User: How can a small helical protein grip a surface made mostly of loops and strands, where greasy side chains lie among charges and exposed backbone? The target is a NUDIX hydrolase from an unclassified Leptolyngbya, and the design is an 82-residue minibinder.

Target sequence: MAAPSPWQRVRSHPVFTNHWLTVRQDTVTLPNGACIDDYFLVELPPVALIMPMTSWGEVVFVRQYRHAAAQVMLELPAGNFDPRKESAASAAMRELQEETGYQAVQVEPLGILFDNPVKCTYETHVFLAQNVVPIGGQAWDVTEEIEVVLLSLNDVSQAITDGQIAVSGSIAALHLGIQHLRASSMPQINS

Starting binder: SPEVEALKEALRLAAGDEAEETRRRVRELLDAGDYLALYDLDRPVYQALERRGVAEELGFRNLHSFAMSLLRVAREHPDEFF

Backbone model:
Amino acid sequence: MAAPSPWQRVRSHPVFTNHWLTVRQDTVTLPNGACIDDYFLVELPPVALIMPMTSWGEVVFVRQYRHAAAQVMLELPAGNFDPRKESAASAAMRELQEETGYQAVQVEPLGILFDNPVKCTYETHVFLAQNVVPIGGQAWDVTEEIEVVLLSLNDVSQAITDGQIAVSGSIAALHLGIQHLRASSMPQINS
Amino acid sequence: SPEVEALKEALRLAAGDEAEETRRRVRELLDAGDYLALYDLDRPVYQALERRGVAEELGFRNLHSFAMSLLRVAREHPDEFF
């Protein structure tokens, strides 16, 4: 049995474009020589996603309506960004302040995720920020009915188990961030 | 303003005789841009209101709403608040 290997993209063109997304149709050849000429993908800008923690061990969440799920959802702050204009780290800090009024002065990268690589091309850049503080400067939050919610780190695990947090990117980022925090504290042997 | 009065009452209930000193400390921290120390001040004040069962009636649904109200009042109504 052959191991999985990349396909060859022979042709690619958009079939729908608006302000928010592009649907593109790829023609590809598989390693066995088969040709698929109707492979549809959704292009979206990359995402910056942040796990922001206060100095008291609270995680800053947003609660907002997500029309695609037809639900009000609890999730980590996140937003799209143009990588030609700013870094993913800068976007994460900007989105945090715009959505919540909290400032992060620096972030730790936690990795890159793919939310839906079956259909979507974009990457999600994941960050941890510690010692975030409220400074104000929320932008257009009042028009979106965003609620800012603080959960202690201890309560986050239960909220995931209960299904209160059900956004896969948020759950993955929370686990990556918790693992990062545990790894950072393990080398501490001194008294 | 009602928000200013709610915050003054919050500090009086949480800090008692030290309410004036606490407001001076808030001013000092804001002038210094020491938002980390300000958050360290905000949290125990809010927790005291919560223990007394008065946070919601004063207009503070959570620590976040208290912290934002304090920033807004201190910046927009400093003469009335301080």

Advisor: It has to cover the greasy parts without stranding polar groups. All structures and outcomes here are computed, so the rankings reflect predicted interfaces rather than measured affinities.

User: What happens with p.Tyr35Trp, p.Asp40Ile, p.Arg43Leu and p.Asn62Arg together?

Advisor: The variant ranks far lower than the start and has no reliable pose. Originally, binder Tyr35 lies against target Val133 and Ile135, while Asp40 hydrogen-bonds to target Trp56. Binder Arg43 forms a salt bridge with target Glu58, and Asn62 bonds to the backbone of target Val148. Isoleucine and leucine cannot make those polar links, a plausible cost, though no substitution is isolated.

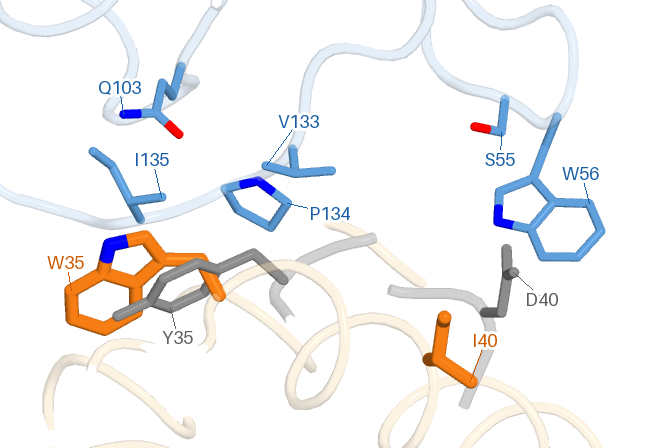
Substitutions p.Tyr35Trp and p.Asp40Ile near target Trp56, Val133 and Ile135, with old side chains gray, new ones orange and target residues blue. Throughout, dashed lines are the polar contacts of just the one model drawn; the text counts only contacts that most of the models share.

User: And p.Glu50Lys, in helix 3?

Advisor: It ranks lower than the start. Neither side chain touches the target steadily, so contacts do not explain the cost of this charge reversal.

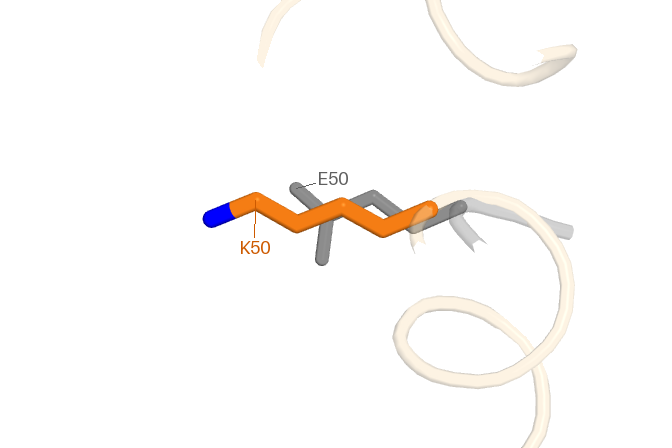
Substitution p.Glu50Lys, with no target residue close enough to draw.

User: What about p.Phe82Tyr, at the binder's C-terminus?

Advisor: The ranking is essentially unchanged. Neither ring has a lasting target contact, and the starting design stays.

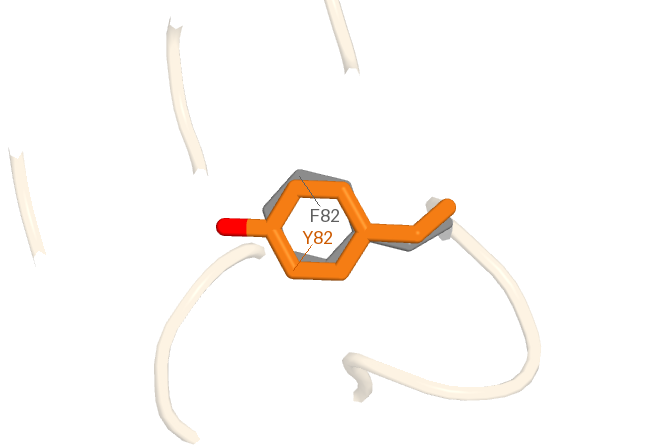
Substitution p.Phe82Tyr, with no target residue near enough to show.

User: How does p.Ala15Pro fare with p.Leu63Tyr, p.Met68Arg and p.Leu71Tyr?

Advisor: This is a much poorer predicted binder, with no dependable placement. In helix 5 of the start, Leu63 grazes target Glu58 and Leu150, Met68 covers target Gly101, Tyr102, Pro134 and Gly136, and Leu71 meets target Pro134 and Ile135. Charge and bulk may spoil that fit, while proline could disturb helix 1, away from the interface.

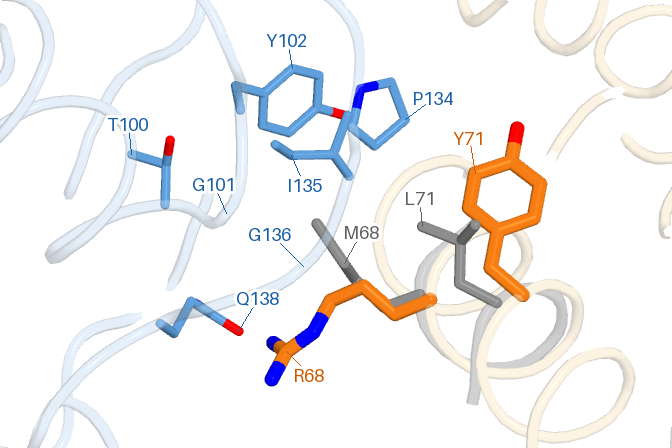
Substitutions p.Met68Arg and p.Leu71Tyr, laid onto the earlier pose, near target Tyr102, Pro134 and Ile135.

User: What does p.Leu71Tyr do alone?

Advisor: The modelled interaction gets much weaker. Tyrosine still touches target Pro134 and Ile135, but binder Met68 loses its contacts with target Gly101 and Tyr102. The larger ring may shift the helix, suggesting that leucine's size suits this spot.

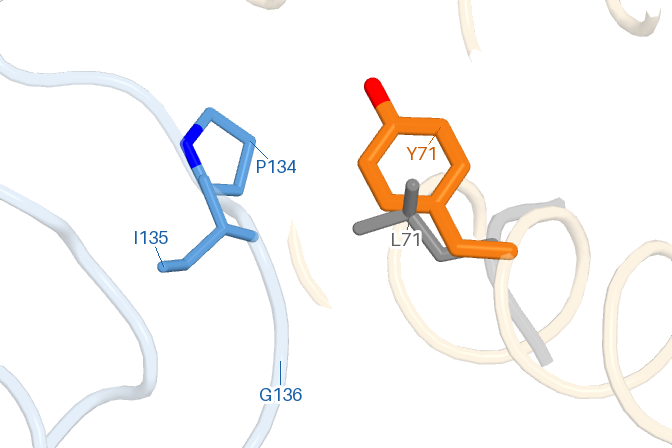
Substitution p.Leu71Tyr beside target Pro134, Ile135 and Gly136.

User: And p.Asn62Lys, in the loop before helix 5?

Advisor: It ranks level with the start and is not kept. Lysine preserves the hydrogen bond to the backbone of target Val148 and adds a salt bridge to target Glu147. Such an ion pair may barely repay the cost of shedding water.

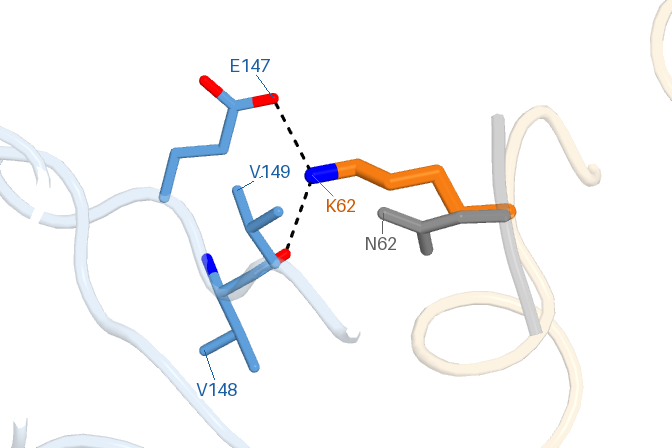
Substitution p.Asn62Lys beside target Glu147, Val148 and Val149.

User: What comes of p.Tyr35Arg, p.Leu36Gln, p.Tyr39Phe and p.Leu63Val?

Advisor: Together they rank far lower, and the pose is uncertain. In the start, binder Tyr35 and Leu36 share target Val133, while Tyr39 touches target Thr54, Trp56 and Pro134 and hydrogen-bonds to Glu58. The variant removes the ring at 35 and the hydroxyl at 39 and shortens residue 63, so the cause is unresolved.

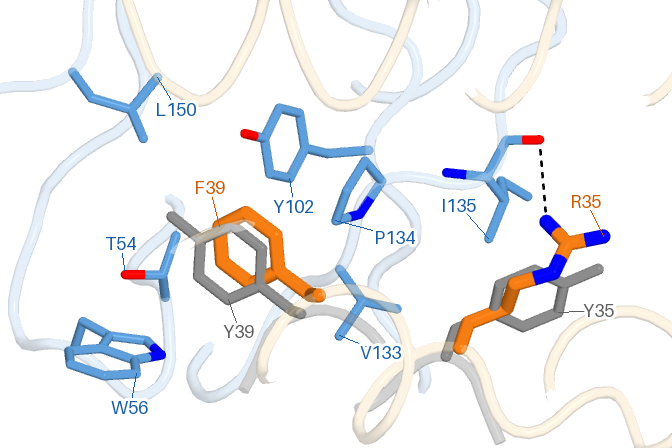
Substitutions p.Tyr39Phe and p.Tyr35Arg near target Trp56, Val133, Pro134 and Ile135.

User: And p.Leu36Gln by itself?

Advisor: The modelled interaction gets much stronger, making this the best design so far. Like leucine, glutamine rests against target Val133, but its amide also hydrogen-bonds to target Ser55. This partly polar spot seems to suit it better, a benefit hidden in the previous combination.

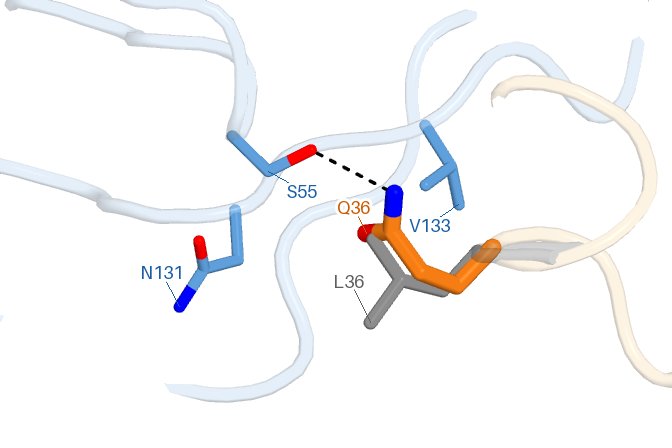
Substitution p.Leu36Gln near target Ser55, Asn131 and Val133.

User: On that background, what about p.Thr22Ser, p.Tyr39Asp, p.Asp42Met and p.Leu63Ile?

Advisor: The variant ranks higher, and all four substitutions carry forward in the best design so far. Binder Asp39 keeps only tyrosine's contact with target Pro134, and Ile63 meets target Leu150 as leucine does. Binder positions 22 and 42 have no steady target contact before or after. Elsewhere, binder His64 gains a hydrogen bond to the backbone of target Thr100, while Met68 loses touch with target Tyr102. The binder may settle differently, but no single substitution can take the credit.

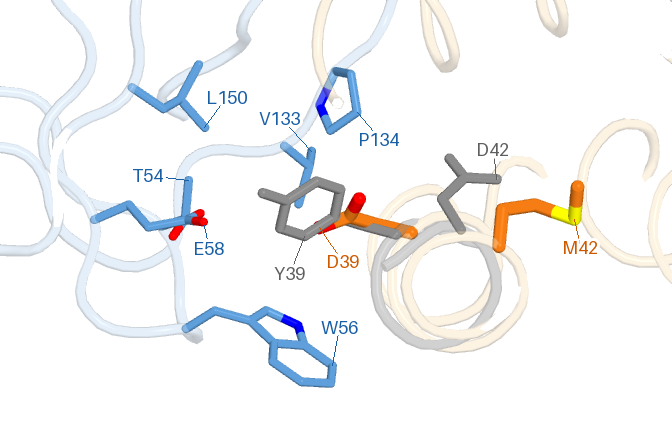
Substitutions p.Tyr39Asp and p.Asp42Met near target Trp56, Glu58 and Pro134.

User: How do p.Gln36Glu, p.Asn62Tyr, p.Leu71Arg and p.Arg75Gln compare?

Advisor: They give a far poorer predicted binder that cannot be placed with confidence. Binder Asn62 and Arg75 normally bond to the target backbone at Val148 and Ile135, respectively. The variant changes both, and puts charges where Gln36 and Leu71 meet nonpolar target surface. Any of these could contribute.

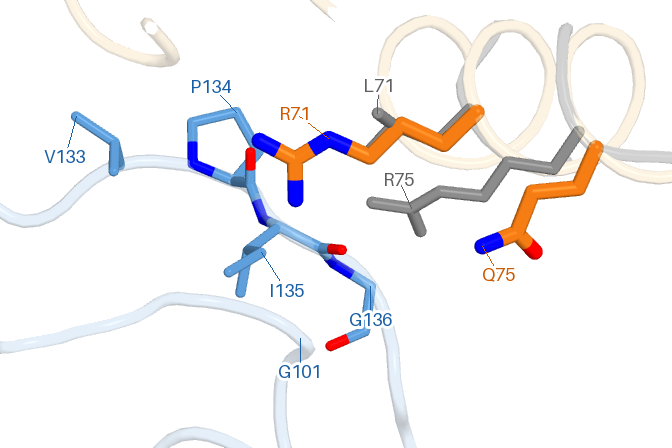
Substitutions p.Leu71Arg and p.Arg75Gln, overlaid on the earlier pose, near target Pro134, Ile135 and Gly136.

User: What about p.Arg43Phe, p.Asn62Phe, p.His64Gln and p.Met68Ala?

Advisor: The ranking drops far lower, and no credible pose emerges. Phenylalanine side chains cannot reproduce the polar links from binder Arg43 to target Glu58 or from Asn62 to target Val148. The variant also gives up the His64 ring, which lies against target Tyr102 and Val148, and most of Met68's bulk. These losses may add up.

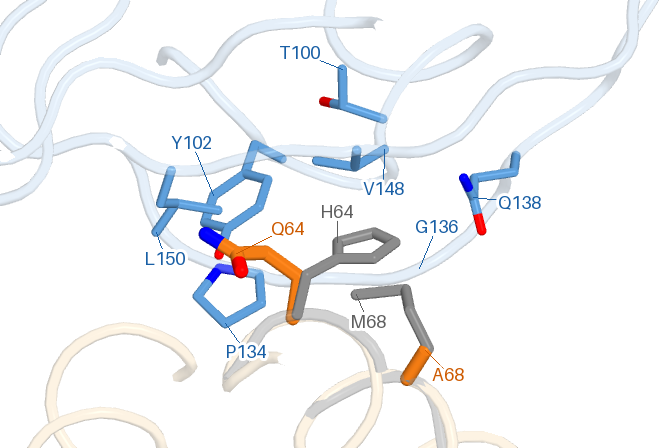
Substitutions p.His64Gln and p.Met68Ala, placed on the earlier pose, near target Thr100, Tyr102, Pro134 and Val148.

User: What does p.Gln36Ala do?

Advisor: The modelled interaction holds about steady, and Gln36 stays. Alanine only brushes target Val133 and loses the bond to target Ser55, and binder Asp40's bond to target Trp56 disappears too. Neither bond seems essential on this background, so glutamine's earlier gain may owe something to removing leucine.

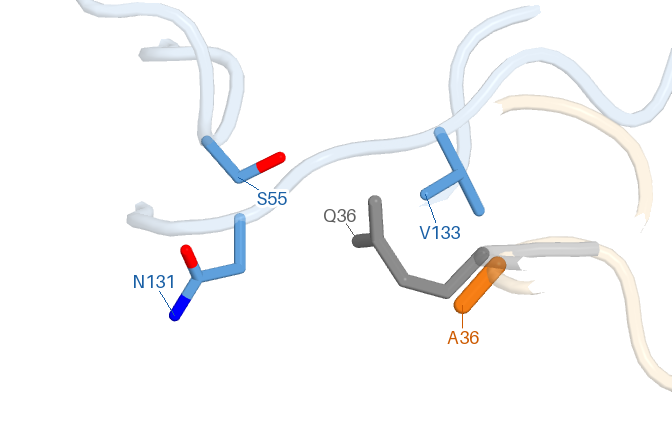
Substitution p.Gln36Ala near target Ser55, Asn131 and Val133.

User: And p.Asp39Lys, p.Arg43Val, p.Gln47Arg and p.His64Thr?

Advisor: This variant ranks far below the best design so far, without a trustworthy pose. It reverses the binder's charge beside target Pro134 and alters Gln47, which only skims target Trp56. It also puts short, branched residues, less comfortable in helices, in place of Arg43 and His64. Losing their reach to target Glu58 and Thr100 is one possible cause.

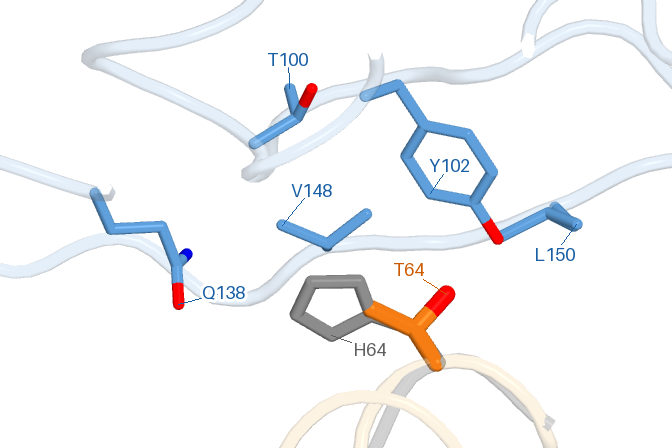
Substitution p.His64Thr, with the variant laid onto the earlier pose, near target Thr100, Tyr102 and Val148.

User: How does p.Gln36Leu fare with p.His64Phe, p.Ala67Leu and p.Met68Ser?

Advisor: The predicted binding is much weaker, and the placement is unreliable. Leucine returns to 36, and phenylalanine lacks the nitrogens that let binder His64 bond to target Thr100. Beside target Pro134, leucine may crowd the space of binder Ala67, while serine may leave a gap where Met68 sits. Their separate effects are unknown.

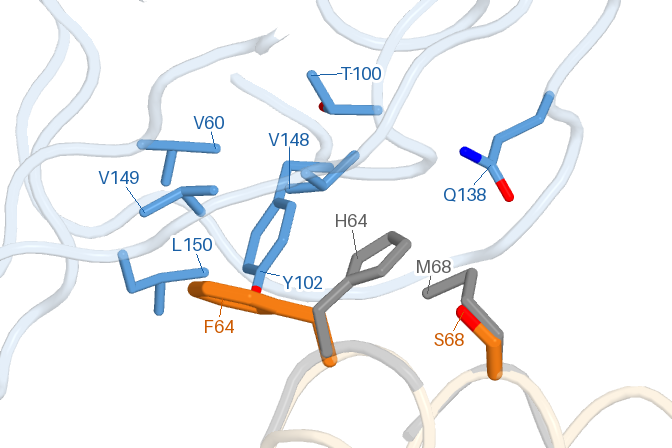
Substitutions p.His64Phe and p.Met68Ser, overlaid on the earlier pose, near target Thr100, Tyr102, Val148 and Leu150.

User: What about p.Tyr35Arg, p.Gln36Ile, p.Asp39Glu and p.Ile63Leu?

Advisor: The combination ranks much lower and yields no convincing pose. Arginine replaces the binder ring covering target Val133 and Ile135, and isoleucine cannot hydrogen-bond to target Ser55. The changes beside target Pro134 and Leu150 are chemically milder. Both variants containing Arg35 fare badly, which casts suspicion on it without isolating it.

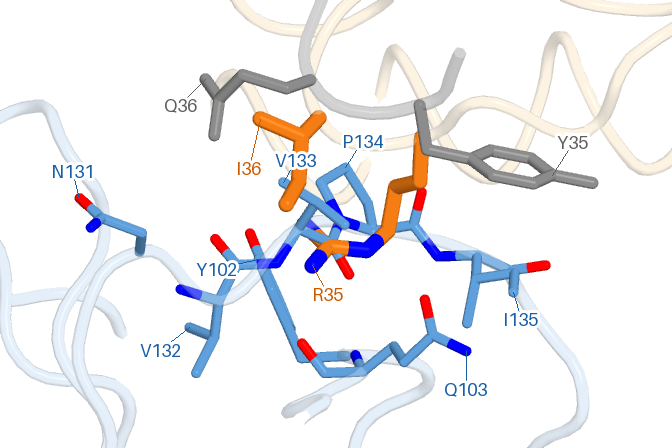
Substitutions p.Tyr35Arg and p.Gln36Ile, placed on the earlier pose, near target Asn131, Val133 and Ile135.

User: Which design is best overall, and what does this target want?

Advisor: The best carries p.Thr22Ser, p.Leu36Gln, p.Tyr39Asp, p.Asp42Met and p.Leu63Ile. It ranks far higher than the start and has a confidently predicted interface.

Final binder: SPEVEALKEALRLAAGDEAEESRRRVRELLDAGDYQALDDLMRPVYQALERRGVAEELGFRNIHSFAMSLLRVAREHPDEFF

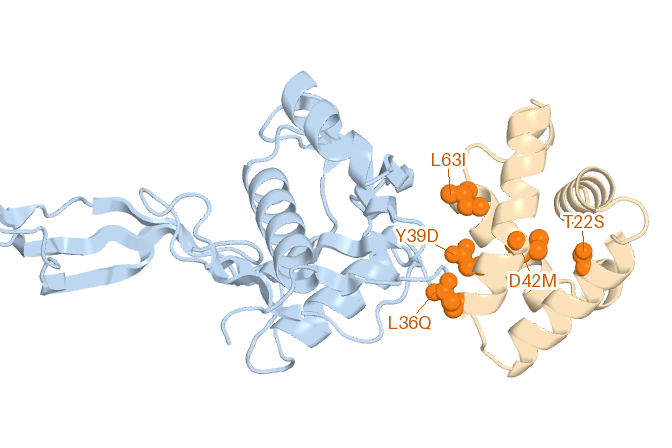
The whole final complex, with the target pale blue, the binder pale orange and side chains that differ from the start as orange spheres.

The predictions favor close-fitting cover for the target loop from Val133 to Gly136. The binder supplies it with an aromatic Tyr35, a small Ala67, a flexible Met68 and an aliphatic Leu71, while Ile63 covers target Leu150 nearby. At binder position 36, glutamine is favored over leucine, and alanine does about as well as glutamine. Position 39 needs no ring in the final setting.

The favored design also pairs the target's polar groups. Binder Arg43 meets target Glu58, Asp40 meets Trp56, and Asn62, His64 and Arg75 bond to the target backbone at Val148, Thr100 and Ile135, respectively. Lysine also serves at 62.

The clearest things to avoid in the binder are tyrosine at 71, leucine at 36 and, for unexplained reasons, lysine at 50. The predictions also disfavor combinations that strip polar partners or put charge against the nonpolar patch, although those variants cannot show what each position requires on its own.